# Reshaping a helical minibinder for an OmpR/PhoB-type domain

The starting design is a helical minibinder of 87 residues, and the prediction cannot say with confidence where it sits on its target, an OmpR/PhoB-type domain-containing protein from Chloroflexota.

Target sequence: MAHLSINVLGGLSVSKRDEIISSFESDKVRALLAYLVVEVGRTHRRGTLAGLLWPDCSEQTAHHNLSQVLFNLRKVLGDHSANPPYLQITRDAIQFNRGSDYSLDLEQFNTNYSAFEKSQVQ

Starting binder: MKERKLLEEAMNEMEEVIKKTPNPELRKLLEEFAKIMKSAFPRFEEKEEKKEKKGDDDDDDDALLDFIILLALFNRFQRLFRRILQQ

Modelled complex:
């Protein structure tokens, strides 16, 4: 039900089945999504993300803010009803699920990058 | 303005790395990445011109988003560059 079309080049644009998602609560929510999908498949520590988005806040405040932003992001994406989910979330880390039903304008480059990495290992 | 200058410096550095990359597969990957980065430049430049004409009212949130996207792309370049050095 929920193919997620994500474009990050030229600004963040997100749609589900051709319906544009405009219900992000803040640009921090949009920024989190953009960062995760550009770095798709990489696991990000919560502390790193919190420090990235709130560099001027205390560590405790930044972690609290991240939890609120993440809650909104999951709601906007419909992550609770996605199978598999778009976000893989643990106590310490967050990653965008490469196996979820999405498309990304960077996907051709990501595929070529991965292929190059594998060819170097042989 | 500082973000624009940093981006221009990153693009210049990337072009220099490409020139010095003898591995053809890696050079093609770096050239592809440079095209991706240039796709971000027109939007960033257009917004800066628009900001000069419109003033400052509506641009801080878009600037944050653009910065985060470009930072993430630059991080991928840095990792790719480190792999060049490890060959």
């Amino acid at each position: 039900m929920a193919h997620l079309s994500i474009n990050v080049l030229g600004g963040l644009s997100v749609s589900k089945r051709d319906e544009i998602i405009s219900s992000f609560e803040s640009d921090k929510v949009r920024a989190l999504l953009a960062y995760l999908v550009v770095e798709v498949g990489r696991t990000h520590r919560r502390g790193t993300l919190a420090g990235l988005l709130w560099p001027d806040c205390s560590e405790q405040t930044a972690h609290h803010n991240l939890s609120q932003v993440l809650f909104n992001l999951r709601k906007v994406l419909g992550d609770h009803s996605a199978n598999p989910p778009y976000l893989q979330i643990t106590r310490d880390a967050i990653q965008f699920n490469r196996g979820s039903d999405y498309s990304l304008d960077l996907e051709q480059f990501n595929t070529n990058y991965s292929a190059f990495e594998k060819s170097q290992v042989q | 303005m500082k973000e624009r200058k940093l981006l221009e410096e990153a693009m210049n550095e990337m072009e220099e790395v490409i020139k010095k990359t003898p591995n053809p597969e890696l050079r093609k990957l770096l050239e592809e990445f440079a095209k991706i980065m240039k796709s971000a430049f027109p939007r960033f430049e257009e917004k800066e011109e628009k900001k000069e004409k419109k003033g400052d009212d509506d641009d801080d949130d878009d600037a944050l988003l653009d910065f985060i996207i470009l930072l993430a792309l630059f991080n991928r370049f840095q990792r790719l560059f480190r792999r060049i050095l490890q060959q």

Every structure and outcome here comes from computer prediction, with nothing measured in the lab. Each variant is compared with the parent, the best design so far, and substitutions always refer to the binder.

## 1. F33K + S39N + R83V

Problem: The binder's Phe33 and Ser39 lie in its second helix and Arg83 in its third, none with a known partner. What happens when an aromatic ring gives way to a charge, a hydroxyl to an amide, and a charge to valine?

Solution: The modelled interaction gets weaker, so the start remains the parent. The variant also lacks a reliable placement, leaving no contacts to explain the drop.

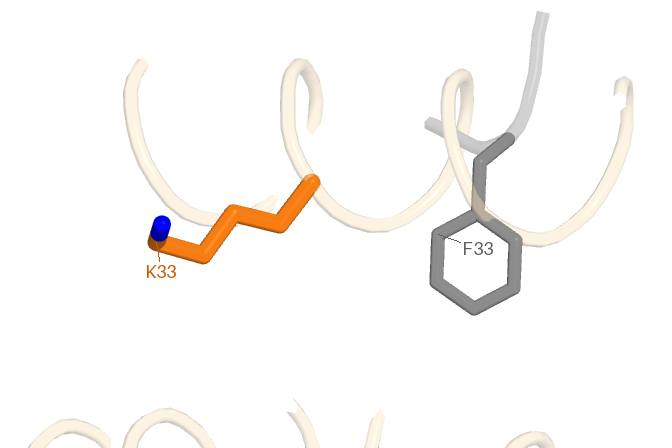
F33K with the old binder laid onto the new pose, old side chain gray and new orange; target residues, blue in these close-ups, are too distant to appear. Each close-up shows one of several predicted models, with close polar atoms joined by dashes; the description keeps to bonds found in a majority of the models.

## 2. E25S + D62Y + L65F

Problem: Glu25 belongs to the binder's second helix, Asp62 and Leu65 to its third. How does the still unplaced design respond to losing two acids and gaining two rings?

Solution: With a weaker modelled interaction. Aromatic rings offer surface to bury, but these find no dependable site, and the parent stays.

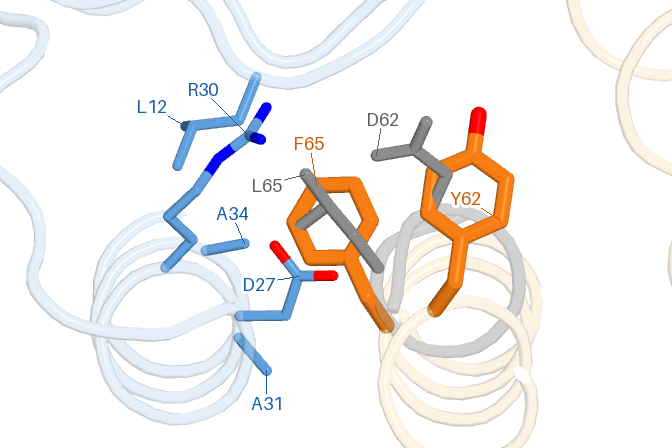
L65F and D62Y with the target's Leu12, Asp27 and Arg30.

## 3. L29V + E32A + Q87L

Problem: The binder's Leu29, Glu32 and terminal Gln87 have no established contacts. What comes of shortening the first two, both in the second helix, and making the tail greasier?

Solution: The modelled interaction weakens. Valine suits helices less well than leucine, though without a trustworthy pose the cause is open.

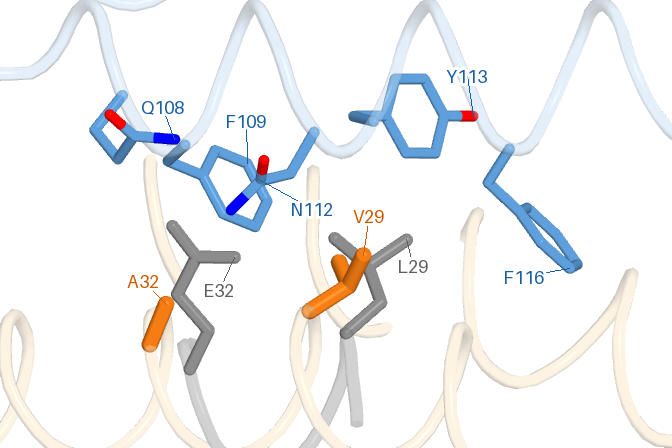
L29V and E32A with the target's Phe109, Asn112 and Tyr113.

## 4. K51A + D62E

Problem: Lys51, in the binder's second helix, loses its charge, while Asp62 gains a carbon and stays acidic. Neither has a known partner. Does the prediction move?

Solution: The modelled interaction is essentially unchanged. The placement is still uncertain, and neither substitution is kept.

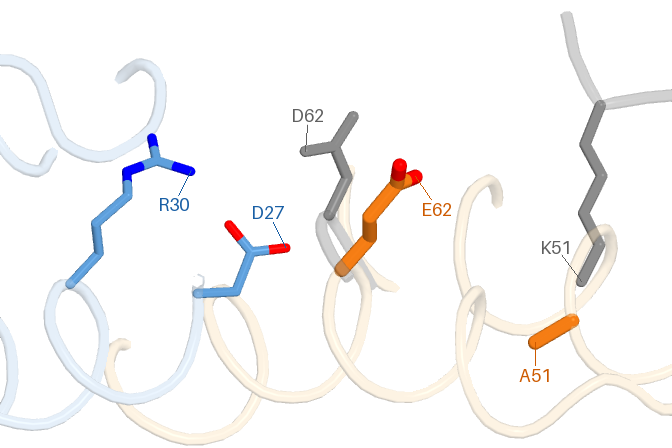
D62E and K51A, drawn with the target's Asp27 and Arg30.

## 5. R43H + L64D + L73F

Problem: With the parent's contacts still unknown, what follows from shortening the binder's Arg43 and turning two third-helix leucines into an acid and an aromatic?

Solution: Weaker modelled binding, again without a settled pose. Aspartate is costly to bury, but its effect cannot be separated from the others.

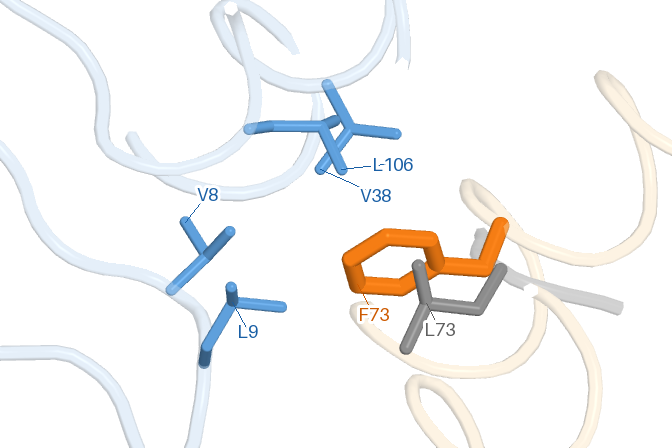
L73F with the target's Val8, Leu9, Val38 and Leu106.

## 6. L29R + L73V

Problem: Of these two binder leucines, neither with an assigned partner, one becomes charged and the other smaller. How does the pair fare?

Solution: The modelled interaction loses strength. Both substitutions reduce hydrophobicity, which might matter, but no reliable interface emerges to check against.

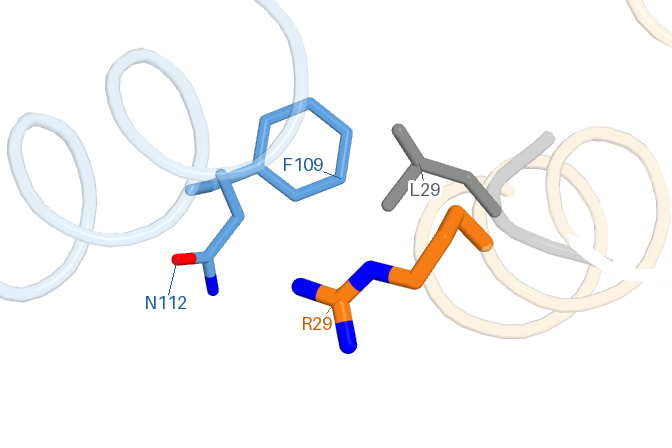
L29R with the target's Phe109 and Asn112, the old binder laid onto the new pose.

## 7. L26A + E32M + L73I

Problem: The unplaced binder's second helix loses bulk at Leu26 and trades Glu32 for methionine, while Leu73 changes only its branching. What does this reshuffle do?

Solution: It weakens the modelled interaction. The pose remains unresolved, and so does the reason.

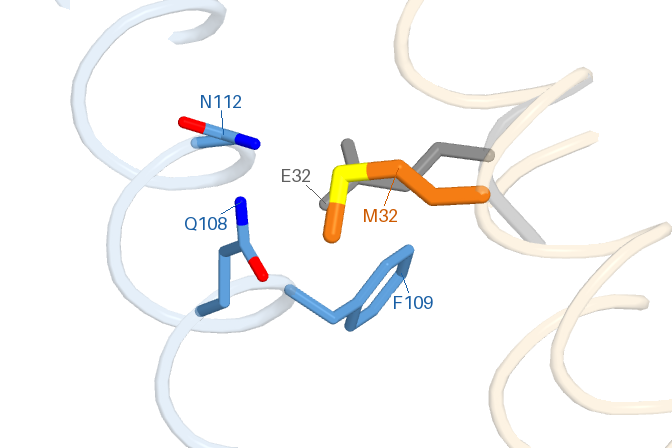
E32M with the target's Gln108, Phe109 and Asn112.

## 8. D61K + L65F + L73Y

Problem: The binder's Asp61, in the loop before the third helix, reverses its charge, and two leucines in that helix become aromatic. None has defined contacts. Which way does it go?

Solution: Toward a weaker modelled interaction, with no credible docking. Phenylalanine at binder position 65 has now appeared in two losing variants, though never alone.

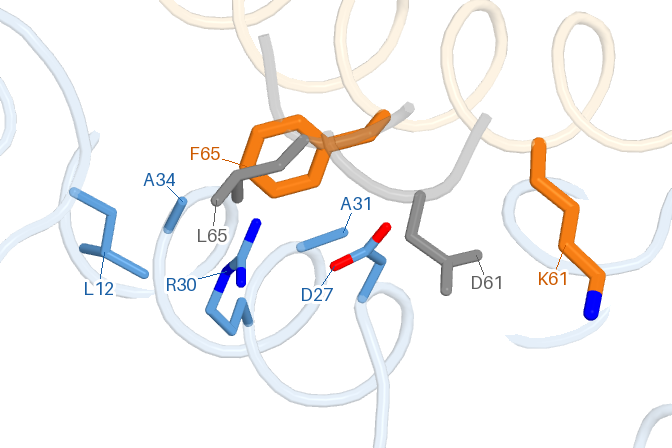
L65F and D61K with the target's Asp27, Arg30 and Ala31.

## 9. F33Q + I68Q + L80M

Problem: The binder's Phe33, Ile68 and Leu80 are hydrophobic helix residues without known partners. What if two turn polar and the third more flexible?

Solution: The modelled interaction gets weaker. Losing nonpolar surface could hurt folding or binding, and the uncertain pose cannot distinguish them.

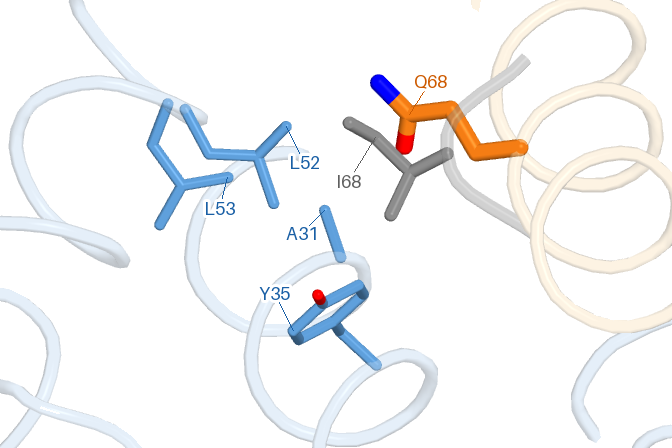
I68Q with the target's Ala31, Tyr35, Leu52 and Leu53.

## 10. L65H + R76K + L80Y

Problem: Along the binder's third helix, whose contacts are undefined, two leucines become polar rings and Arg76 becomes lysine. What is the effect?

Solution: Modelled binding weakens, and the start is still the parent. Lysine keeps the charge with fewer hydrogen-bond donors, but no dependable pose shows whether that matters.

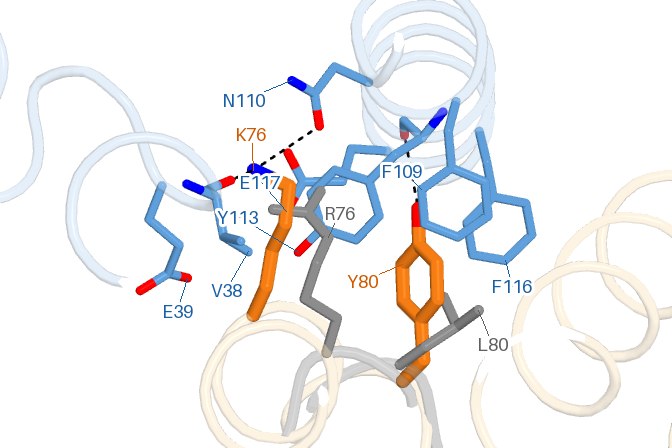
R76K and L80Y with the target's Val38, Glu39, Tyr113 and Phe116.

## 11. L29F + A40N + L64F

Problem: The binder's second and third helices each swap a leucine for phenylalanine, and Ala40 becomes an amide. None of the old residues has a known partner. How does this combination do?

Solution: The modelled interaction gets stronger, a definite pose appears, and this variant becomes the parent. The binder's Phe29 rests against the target's Phe109 and Tyr113, and its Phe64 against the target's Lys28 and Leu53. Its Asn40 hydrogen-bonds to the backbone of target Gly11.

The rings plausibly anchor both helices on nonpolar patches. That would fit the earlier losses with valine or arginine at binder position 29 and aspartate at 64, although no substitution is isolated.

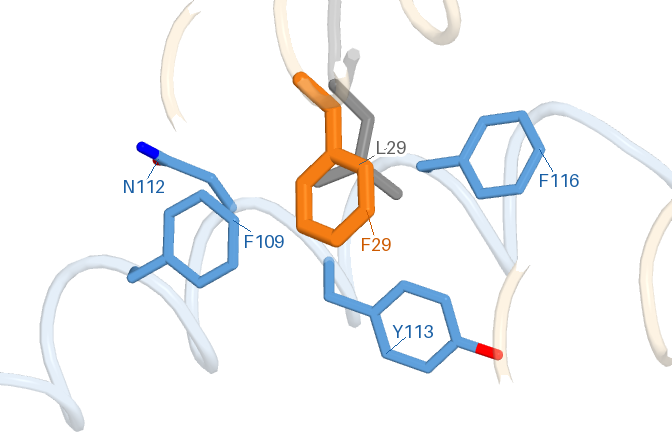
L29F with the target's Phe109, Asn112, Tyr113 and Phe116.

## 12. M1S + L65V

Problem: The binder's Met1 has no lasting target contact, while its Leu65 leans on the target's Arg30 and Ala31. What happens when both shrink?

Solution: The modelled interaction strengthens, and both substitutions carry forward. Binder Ser1 makes no stable contact either, but Val65 keeps the old partners and adds the target's Leu12 and Asp27. Elsewhere, the binder's Phe29 reaches target Asn112, while its Asp62 loses a backbone hydrogen bond to target Asp27.

A compact side chain may let the helix sit closer, consistent with the losing variants that put phenylalanine or histidine here.

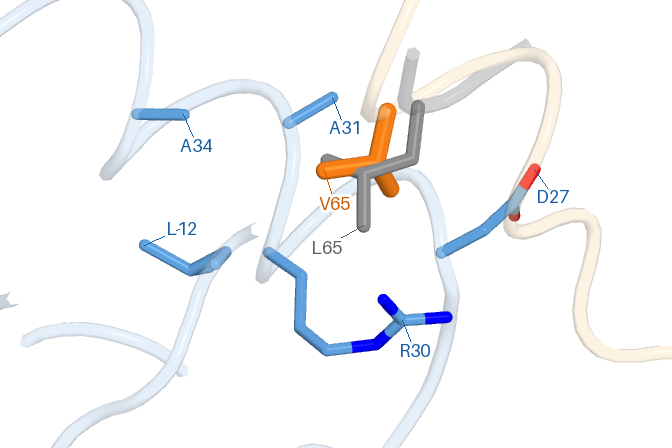
L65V with the target's Leu12, Asp27, Arg30, Ala31 and Ala34.

## 13. D66E + A72L + R76W

Problem: The binder's Asp66 grazes target Gly11, and its Ala72 meets target Tyr35 and Val38. Its Arg76 lies against the target's Val38, Glu39 and Phe109, hydrogen-bonding to the Val38 backbone and to Asn110. How do larger side chains fare here?

Solution: The modelled interaction gets weaker, so the parent stands. Binder Glu66 and Leu72 find no new partners. Trp76 touches the target's Leu106, Phe109 and Asn110 without arginine's hydrogen bonds. The binder's Glu25 and Leu26 gain contacts, but its Val65 leaves target Leu12 and its Ile68 leaves target Tyr35. Extra bulk may be shifting the third helix while removing a polar anchor.

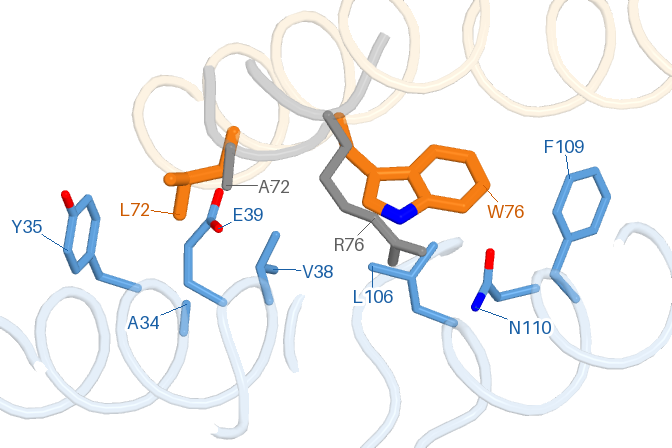
R76W and A72L with the target's Tyr35, Val38, Phe109 and Asn110.

## 14. D61F + L71Q + R79D

Problem: The binder's Asp61 sits against the like-charged target Asp27, and its Leu71 brushes target Leu52. Its Arg79 forms a salt bridge with target Glu39 while lying beside target Arg42. What results from rearranging these charges and making the leucine polar?

Solution: A much weaker modelled interaction, and the defined pose disappears. Aspartate at binder position 79 would face the former bridge partner with a like charge, one plausible cause. The parent is retained.

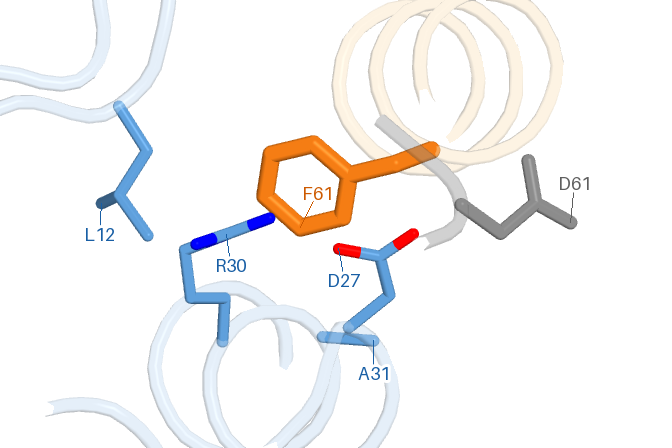
D61F with the target's Leu12, Asp27, Arg30 and Ala31.

## 15. S39N + E52A + F81I

Problem: The binder's Ser39 and Glu52, in the second helix, and Phe81, in the third, make no consistent target contact. What does changing them do?

Solution: The modelled interaction becomes much stronger, making this the new parent. The new side chains also stay off the target. Elsewhere, binder Glu25 gains contact with target Phe116, and binder Asp62 recovers its backbone hydrogen bond to target Asp27. Binder Asp60 loses a salt bridge to target Arg30, and binder Arg76 leaves target Phe109.

These shifts hardly explain so large a gain, and the binder's own helices may simply fit together differently. S39N also appeared in the first, weaker variant, so it is no guarantee of improvement.

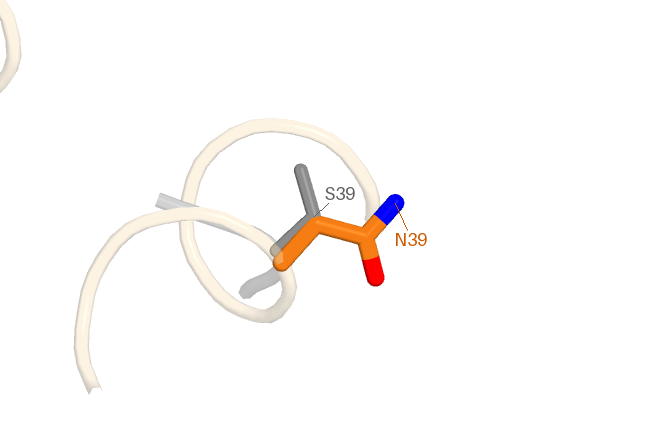
S39N, with no target residue close enough to be drawn.

## 16. N40F + R43Y + R76N

Problem: The binder's Asn40 now hydrogen-bonds to the backbone of target Leu9, and its Arg43 covers target Gly10. Its Arg76 lies along the target's Val38, Glu39 and Tyr113, with hydrogen bonds to Val38, Asn110 and Tyr113. What do two rings and a short amide make of these sites?

Solution: The modelled interaction weakens sharply, and the binder loses its clear placement. Phenylalanine's side chain cannot hydrogen-bond as the old amide did, and asparagine lacks arginine's reach. Either could contribute.

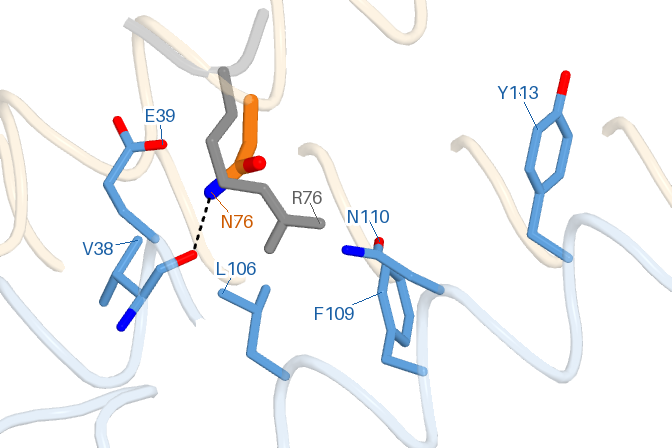
R76N with the target's Val38, Glu39, Asn110 and Tyr113.

## 17. F33Y + D62N + R76N

Problem: The binder's Phe33 nestles against target Phe109 and Tyr113. Its Asp62 forms a salt bridge with target Arg30 and a backbone hydrogen bond with the like-charged target Asp27. What follows from adding a hydroxyl, neutralizing the acid and shortening Arg76, with its hydrogen-bond network?

Solution: Modelled binding is far weaker, and the parent stays. Binder Tyr33 keeps only target Phe109. Binder Asn62 merely skims the target's Asp27 and Arg30, as Asn76 does its Val38 and Glu39. Losing the polar links probably outweighs any relief from acid repulsion.

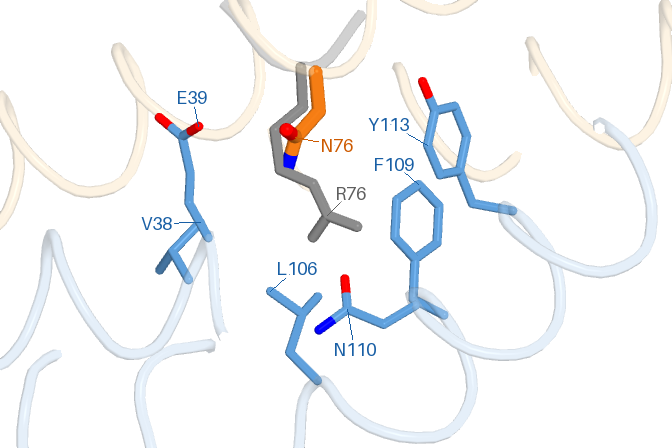
R76N shown with the target's Val38, Glu39, Leu106 and Asn110.

## 18. N23Y + E25M + I36M

Problem: The binder's loop residue Asn23 touches target Val121. In its second helix, Glu25 meets target Phe116, and Ile36 meets target Leu9 and Phe109. How do a tyrosine and two methionines compare?

Solution: They give a much weaker modelled interaction and are dropped. Binder Tyr23 holds no stable contact and Met25 only grazes target Phe116, although Met36 adds target Leu106. Binder Asn40 switches its hydrogen bond to target Gly10, and binder Leu80 loses target Glu117. The fit at this edge seems to loosen despite the greasier side chains.

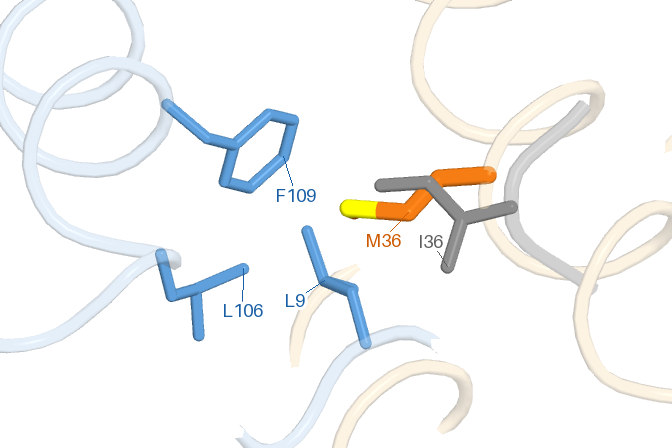
I36M with the target's Leu9, Leu106 and Phe109.

## 19. F33Q + I36F + R76N

Problem: The binder's Phe33 and Ile36 share target Phe109, while its Arg76 spans target Val38 to Tyr113. What happens when the ring moves one helical turn along, leaving glutamine behind, and the arginine becomes asparagine?

Solution: The modelled interaction gets far weaker, with no reliable pose. The hydrophobic cluster may be disrupted. Every variant replacing binder Phe33 or Arg76 has lost ground, though always alongside other substitutions.

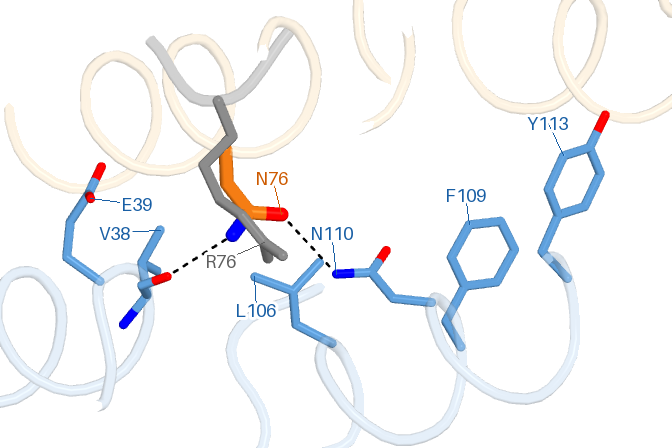
R76N with the target's Val38, Phe109, Asn110 and Tyr113.

## What this target wants

The best design is variant 15, carrying M1S + L29F + S39N + A40N + E52A + L64F + L65V + F81I. Its modelled interaction is much stronger than the start's, and its interface is predicted with confidence.

Final binder: SKERKLLEEAMNEMEEVIKKTPNPELRKFLEEFAKIMKNNFPRFEEKEEKKAKKGDDDDDDDAFVDFIILLALFNRFQRLIRRILQQ

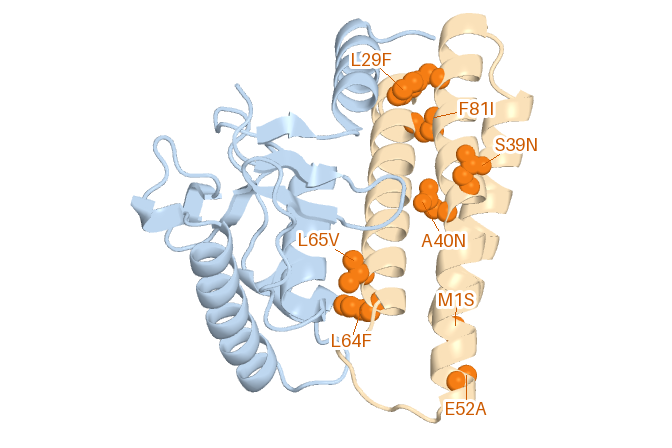
The final complex, target pale blue and binder pale orange, with side chains that differ from the start as orange spheres.

The predictions favor two helices presenting well-fitted nonpolar faces. On the binder's second helix, that means phenylalanines at 29 and 33 against the target's Phe109 and Tyr113, with Ile36 beside them. On the third, it means Phe64 against target Lys28 and Leu53, and a compact Val65 by target Leu12 and Ala31. The binder's Ile68, Ile69, Ala72 and Leu73 continue that face across the target's Ala34, Tyr35 and Val38, and its Leu80 meets target Tyr113 and Phe116.

The favored polar groups each have a specific partner: binder Asn40 at the target's Leu9 backbone, binder Asp62 at target Arg30, binder Arg79 at target Glu39, and the long binder Arg76 reaching the target's Val38 backbone and Asn110.

The predictions disfavor rings at binder position 65, polar replacements in the hydrophobic faces, swapping out Arg76 and reversing the charge at 79. Because substitutions always came in groups, these are inferences from patterns. Positions off the interface deserve attention too, since the largest predicted gain comes from side chains with no lasting target contact.